# Mutating a minibinder against a bacterial HEPN domain-containing protein

Target, a bacterial HEPN domain-containing protein (possibly one domain of it): MTNNAIIIGSLSMDLKRVALGYHRGSENMARRFAQEAIKRKEEIKISEVKPYLKKFIKSLPKMLSQEDKQKLAEDALTYSVIFQNYTTTQFPQD

Starting minibinder, 68 residues: MDEEIIRAFERFARRFSVDYAELLRDPEAFGSIWAAARLRFGGLFESISREEFKELVRLAYRRAVEAN

Modelled complex:
Amino acid sequence: MTNNAIIIGSLSMDLKRVALGYHRGSENMARRFAQEAIKRKEEIKISEVKPYLKKFIKSLPKMLSQEDKQKLAEDALTYSVIFQNYTTTQFPQD
Amino acid sequence: MDEEIIRAFERFARRFSVDYAELLRDPEAFGSIWAAARLRFGGLFESISREEFKELVRLAYRRAVEAN
Repeated sequence: MTNNAIIIGSLSMDLKRVALGYHRGSENMARRFAQEAIKRKEEIKISEVKPYLKKFIKSLPKMLSQEDKQKLAEDALTYSVIFQNYTTTQFPQD
Repeated sequence: MDEEIIRAFERFARRFSVDYAELLRDPEAFGSIWAAARLRFGGLFESISREEFKELVRLAYRRAVEAN
């Protein structure tokens, strides 16, 4: 059974790489990680996720399909932080 | 609270469909959005404490209610 913490953490990193890819002009890399992010999003057990995060998970494909790649990169980084904070809050280490 | 700061946060909240009441009810939602806002706005939000951000959310919520 897949662990949401692992999936959401990996999703956060995918989105960070989307942002980096577009900032560096590595659009093929950015698109590849965007595809990975959408795949990981579909593996999330949404019923087990807190309500405030559900809207970001559901809106992810629309955010990643934006035409303005600079705005896309900024949004991807914002989502990455939100997902990262979710994993550190819900699944603390130690 | 500087009007520029409140308008920047309101724009952020609209872009990401932030639910103000949810932020005030759920500390984890609050912390996540606070972290994201600090990253996105940097120096504009750098001197804003967690408590000041909470007042910012309360103010934005009140303004949204009054706009109806």

The site on the target was mostly helical. Tyr52, Phe56, Leu77, Thr78, Tyr79, Val81 and Ile82 offered a largely hydrophobic surface, accompanied by charged residues such as Lys50, Lys55, Glu74 and Asp75. The binder met it with three helices and the loops between them. Below, every residue numbered 50 or higher is the target's, and the rest are the binder's.

All structures and binding effects described here came from structure prediction, not from experiments. Each design was made from, and compared with, the best one so far, called the template.

## Design 1: A29V

A29V, in the binder's third helix, decreased predicted affinity. Ala29 had rested against the target's Tyr52, and with valine the binder could not be placed reliably. A branched side chain may have been too bulky so close to the ring. Alanine stayed.

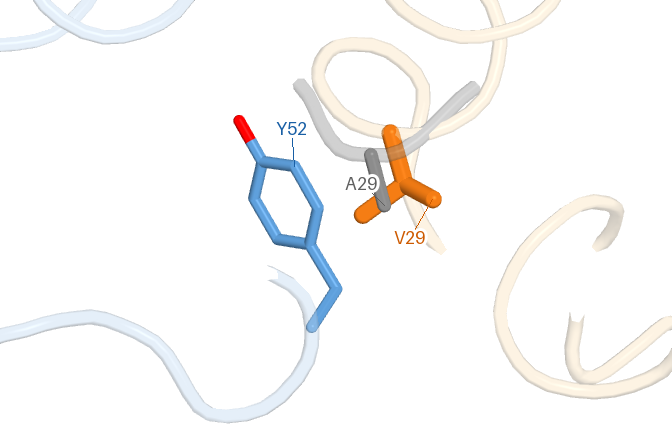
A29V beside target Tyr52, with the old side chain in gray, the new one in orange and target residues in blue. These views use one predicted model apiece and draw its polar contacts as dashes; a bond that most other predictions lack is treated as absent in the text.

## Design 2: R15K

R15K, in the first helix, left predicted affinity about the same. Arg15 had made a salt bridge to the target's Asp75 and a hydrogen bond to Gln66. Lysine kept only the salt bridge, while binder Glu22 and Arg40 gained packing against Pro51 and Glu74, respectively. The bond to Gln66 therefore looked dispensable, though the template kept its arginine.

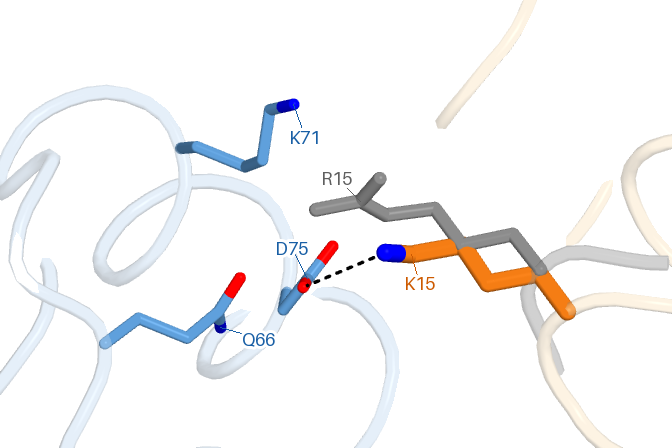
R15K with target Gln66, Lys71 and Asp75.

## Design 3: E28D

With E28D, in the third helix, predicted affinity rose sharply. Aspartate preserved the glutamate's salt bridge to target Lys50 and its hydrogen bond to Gln90, and also settled against Tyr52 and Thr89. Nearby, binder Ser32 gained packing against Asn85. Being one methylene shorter probably let the same charge fit more snugly. This design became the template.

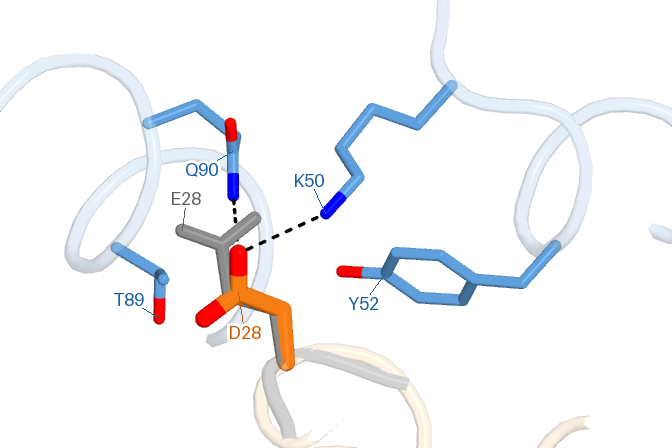
E28D among target Lys50, Tyr52, Thr89 and Gln90.

## Design 4: S32P

S32P, in the third helix, was predicted to be very harmful. Proline lay against the target's Tyr52, Ile82 and Asn85, but gave up the serine's hydrogen bond to Asn85. Hydrogen bonds from binder Arg15, Ser17 and Glu22 to the target also disappeared. Proline lacks a backbone NH and tends to distort helices, which could explain such widespread losses. It was not kept.

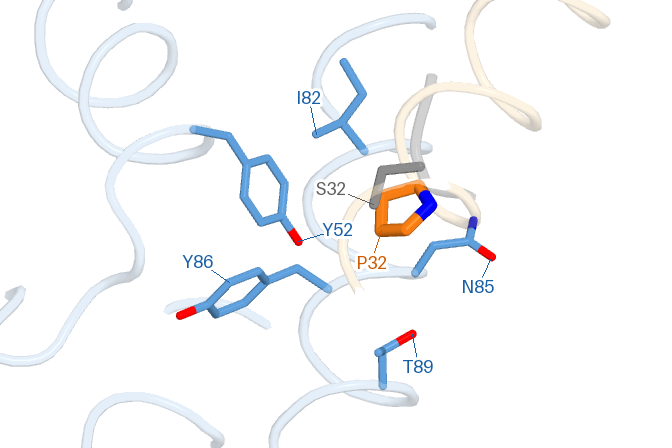
S32P with target Tyr52, Ile82, Asn85, Tyr86 and Thr89.

## Design 5: D26E and R40M

The design combining D26E and R40M was expected to be a much weaker binder. In the loop before the third helix, Asp26 had paired with target Lys50, whereas glutamate found no lasting partner. In the helix itself, Arg40 had formed salt bridges with Glu74 and Asp75 and a hydrogen bond with Thr78; uncharged methionine merely leaned on Thr78. Lost charge pairing was a likely cause, though the blame could not be divided. Both mutations were dropped.

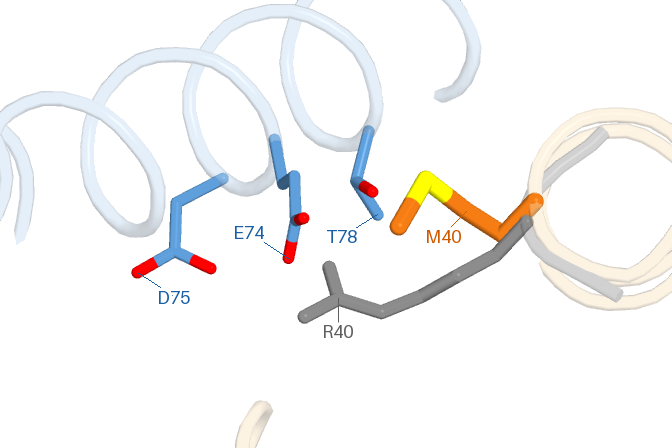
R40M with target Glu74, Asp75 and Thr78.

## Design 6: S17G

S17G, in the loop after the first helix, was predicted to be harmless. The Ser17 backbone had hydrogen-bonded to target Lys55, which glycine only grazed, and binder Asp28 lost its packing against Tyr52. Neither contact appeared essential, and the template stayed as it was.

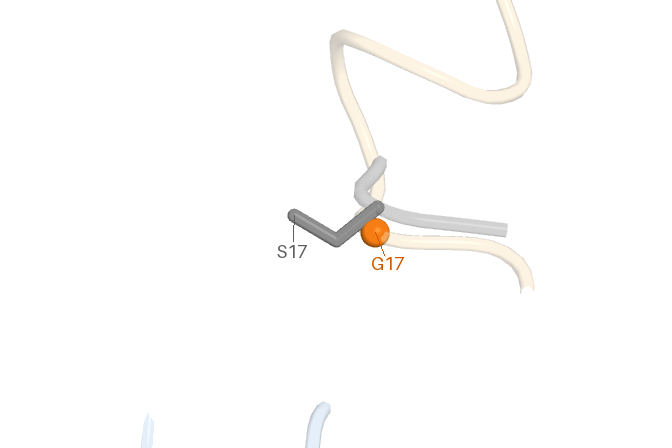
S17G, with no target residue near enough to be drawn.

## Design 7: F12G and D28G

Predicted affinity fell steeply when F12G and D28G were made together. Phe12, in the first helix, had covered target Thr78, and glycine made no consistent contact there. Gly28 lost the links to Lys50 and Gln90 and scarcely reached Tyr52 or Thr89. Glycine also destabilizes helices, so either mutation could have hurt through lost contacts or a looser fold. Neither was carried forward.

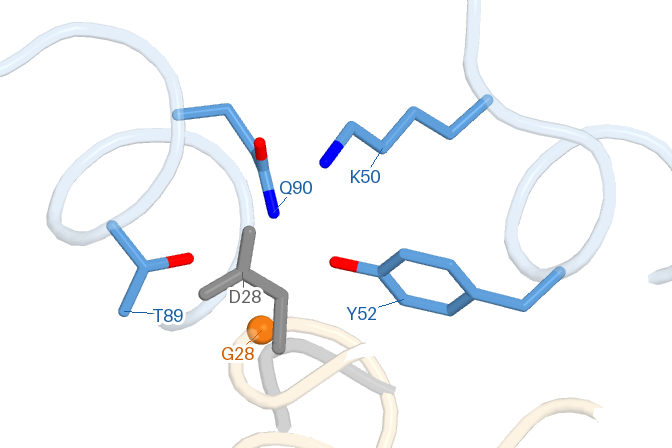
D28G with target Lys50, Tyr52, Thr89 and Gln90.

## Design 8: G31D

G31D, in the third helix, made little difference to predicted affinity. Glycine and aspartate alike only brushed target Asn85, suggesting a position at the rim with room to spare. The backbone hydrogen bond from binder Ser17 to Lys55 vanished, again without evident cost. The template kept Gly31.

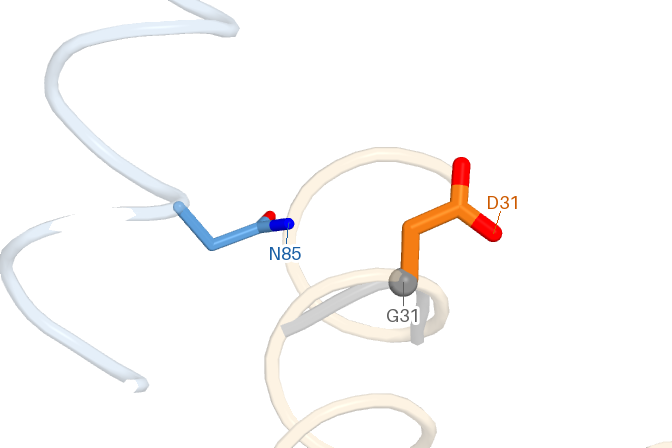
G31D near target Asn85.

## Design 9: F16V and A35L

Pairing F16V with A35L greatly decreased predicted affinity. From the first helix, Phe16 had nestled among the target's Phe56, Asp75, Thr78 and Tyr79, but valine hardly reached Phe56 and Thr78. In the third helix, Leu35 pressed against Val81 and Asn85, which alanine had only skimmed. Losing the ring seemed the likelier cause, but neither mutation was tested alone. Both were discarded.

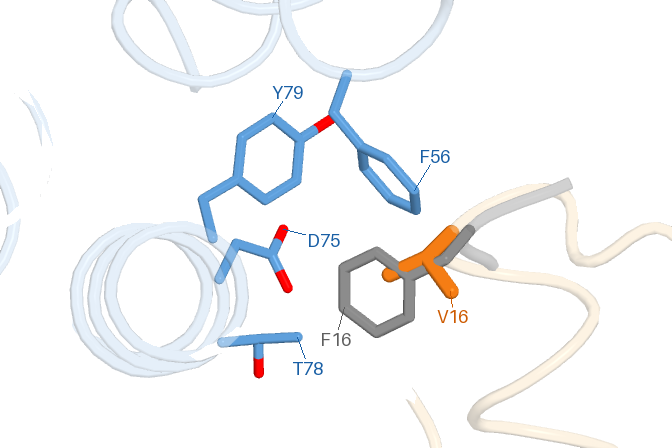
F16V with target Phe56, Asp75, Thr78 and Tyr79.

## Design 10: S17E

Predicted affinity held roughly steady with S17E. Although glutamate could in principle pair with target Lys55, it made only glancing contact, and the backbone hydrogen bond was lost. Together with S17G, this pointed to a permissive loop position. Serine remained in the template.

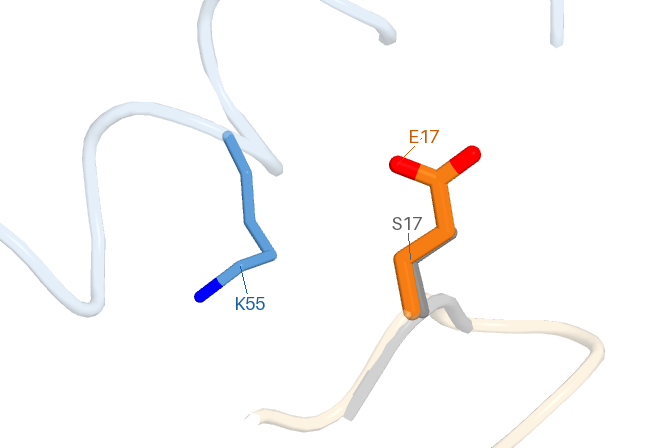
S17E near target Lys55.

## Design 11: R40S

R40S was predicted to be harmful. Serine still hydrogen-bonded to target Thr78, but could not replace the salt bridges to Glu74 and Asp75. Binder Arg15 also ended up against the similarly charged Lys71. The acidic patch apparently needed a long, positive side chain more than a simple hydrogen-bond partner, and Arg40 stayed.

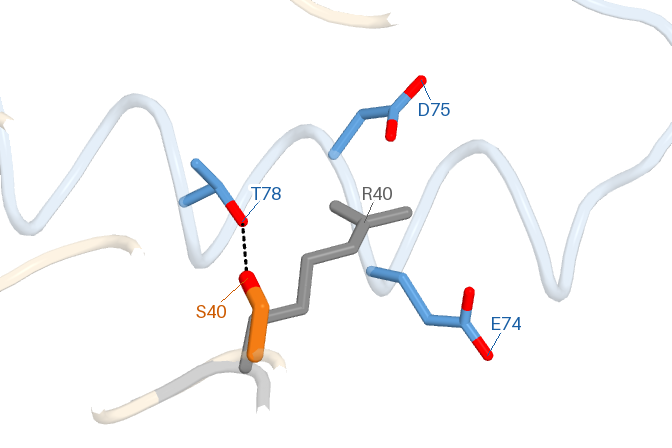
R40S with target Glu74, Asp75 and Thr78.

## Design 12: V18I and L39N

Together, V18I and L39N increased predicted affinity. Loop residue 18 traded a faint contact with target Lys55 for an equally faint one with Phe56. In the third helix, Asn39 kept the leucine's contact with Val81 but not with Leu77. Meanwhile binder Ile33 gained packing against Ile82, and Arg40 a hydrogen bond to the Glu74 backbone. The helix may have seated better, though neither mutation could be credited alone. Both entered the template.

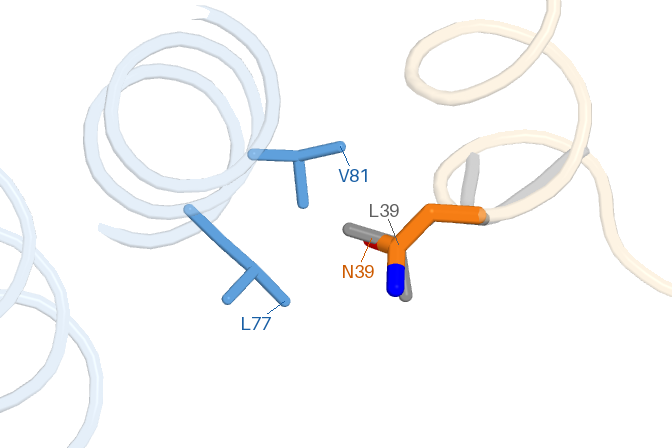
L39N with target Leu77 and Val81.

## Design 13: F16H

The F16H design was expected to bind about as well as the template. Histidine retained packing against target Phe56, Asp75 and Thr78, though not Tyr79, so another flat ring seemed an adequate substitute. Binder Arg40 lost its salt bridge to Asp75 and its hydrogen bonds to Glu74 and Thr78; the contacts did not explain why that cost so little. Phe16 was retained.

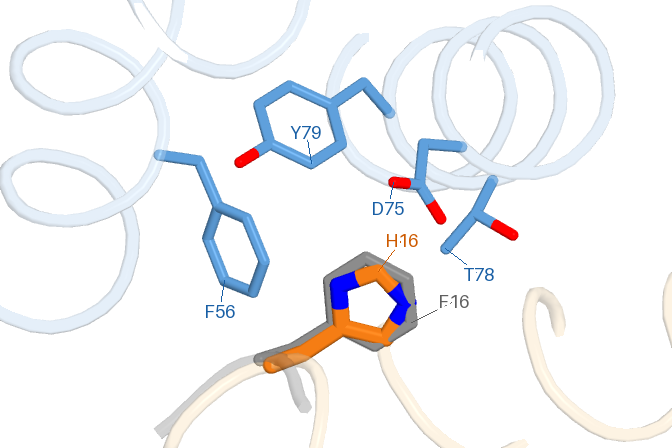
F16H with target Phe56, Asp75, Thr78 and Tyr79.

## Design 14: G31D

G31D, now on the template carrying Ile18 and Asn39, left predicted affinity essentially unchanged. As before, either residue made only marginal contact with target Asn85, and the added charge found no partner. The mutation was not adopted.

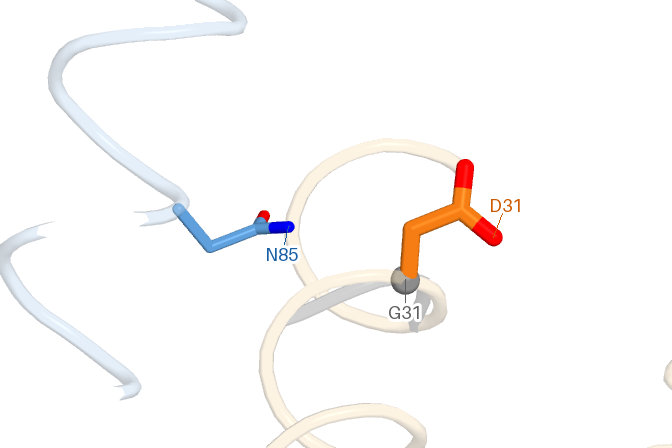
G31D beside target Asn85.

## Design 15: N39Y

Predicted affinity fell with N39Y. Tyrosine reached target Leu77 as well as Val81, as leucine once had, but binder Arg40 lost its hydrogen bond to the Glu74 backbone. That bond had also been absent with Leu39, so a larger, greasier residue here may have hindered the neighboring arginine. Asn39 stayed.

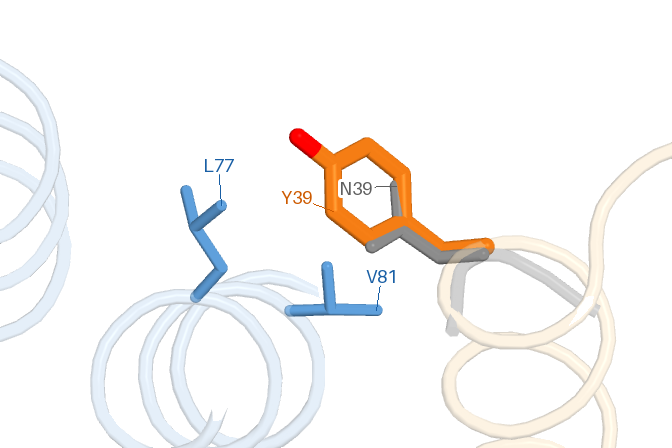
N39Y with target Leu77 and Val81.

## Design 16: A36I

A36I, in the third helix, was expected to give a far weaker binder. Alanine had sat against target Ile82, and isoleucine added Val81. Other contacts shifted: binder Ile18 and Glu22 gained packing, but Phe12 came off Thr78, and Asp28 and Ser32 came off Tyr52. The extra bulk plausibly wedged the helix out of position, and the template kept Ala36.

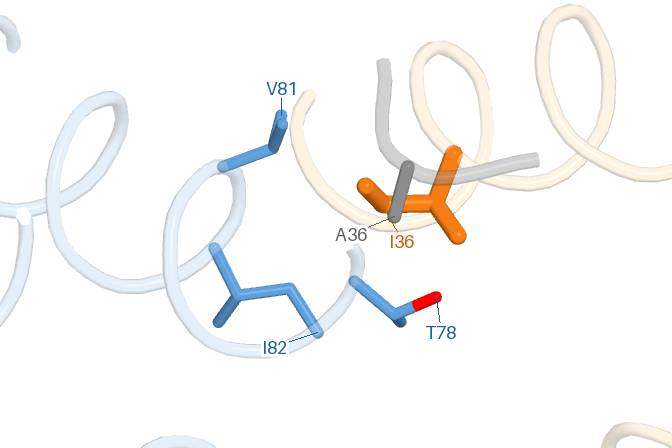
A36I with target Thr78, Val81 and Ile82.

## Design 17: R40A

R40A caused a large decrease in predicted affinity. Arginine had engaged the target's Glu74, Asp75 and Thr78 through salt bridges, hydrogen bonds and packing, and alanine left just a trace of contact with Thr78. Like R40S, this suggested that reaching the acidic patch mattered. The mutation was rejected.

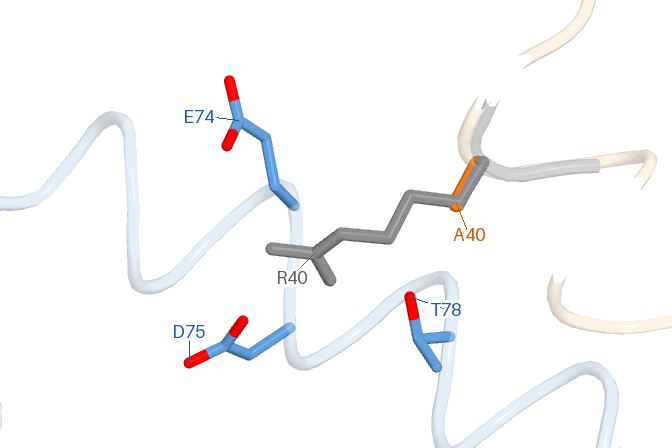
R40A with target Glu74, Asp75 and Thr78.

## Design 18: F16K

F16K was predicted to be severely harmful. Phenylalanine had lain against target Phe56, Asp75, Thr78 and Tyr79, but lysine yielded no trustworthy complex from which to read contacts. A flexible, charged chain was presumably a poor match for this partly aromatic surface, even with Asp75 nearby. Phe16 stayed.

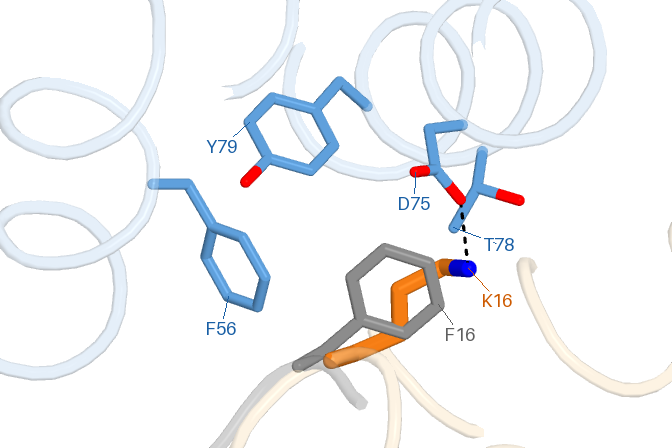
F16K with target Phe56, Asp75, Thr78 and Tyr79.

## Design 19: S32A

S32A was predicted to be helpful. Serine had touched target Tyr52 and Asn85, with hydrogen bonds to Asn85 and the Ile82 backbone, while alanine kept only the packing against Asn85. The contacts thus did not explain the gain. Alanine favors helices more than serine does, and far more than proline, so a steadier third helix was one possibility. The mutation was kept.

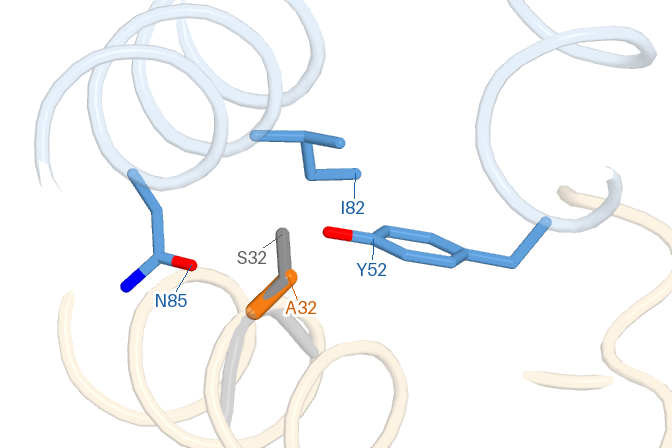
S32A with target Tyr52, Ile82 and Asn85.

## The resulting binder

The best design overall was design 19: MDEEIIRAFERFARRFSIDYAELLRDPDAFGAIWAAARNRFGGLFESISREEFKELVRLAYRRAVEAN

It carried V18I, E28D, S32A and L39N, and was expected to be a much stronger binder than the starting sequence. Its interface was modelled with confidence, and in it Asn39 touched target Leu77 as well as Val81.

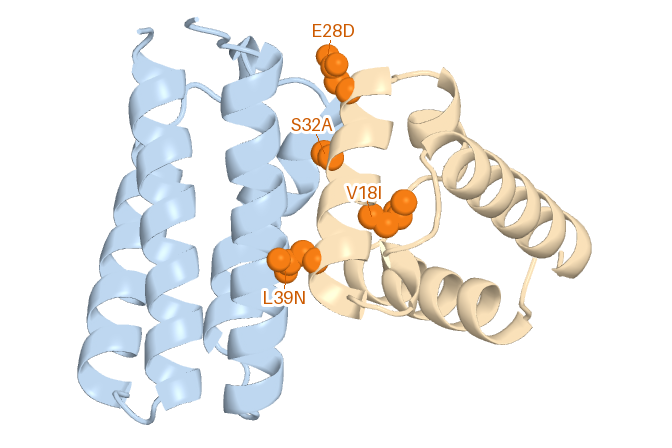
The whole final complex, with the target in pale blue, the binder in pale orange and side chains that differ from the start as orange spheres.

## What this target wants from a binder

The predictions favored well-placed charges on either side of a hydrophobic center. At binder position 28, aspartate suited the target's Lys50, Tyr52, Thr89 and Gln90 far better than glutamate did. At 40, they favored arginine facing Glu74, Asp75 and Thr78. At 16, they favored a flat ring against Phe56 and Thr78, with phenylalanine and histidine about equal. Phe12 and Asp26 also looked worth keeping, although each was changed only alongside another mutation.

Along the third helix, the predictions preferred small side chains: alanine at 29, 32 and 36, facing the target's Tyr52, Asn85 and Ile82, respectively. Asn39 was favored over tyrosine, and over leucine when introduced together with Ile18. Lysine at 15, glycine or glutamate at 17 and aspartate at 31 were tolerated without benefit.

The changes to avoid, according to the predictions, were branched bulk at 29 or 36, proline at 32, lysine at 16, an uncharged residue at 40, and glycine at 12 and 28 together. Extra packing by a single side chain was a poor guide, since several mutations that touched more of the target still lowered predicted affinity.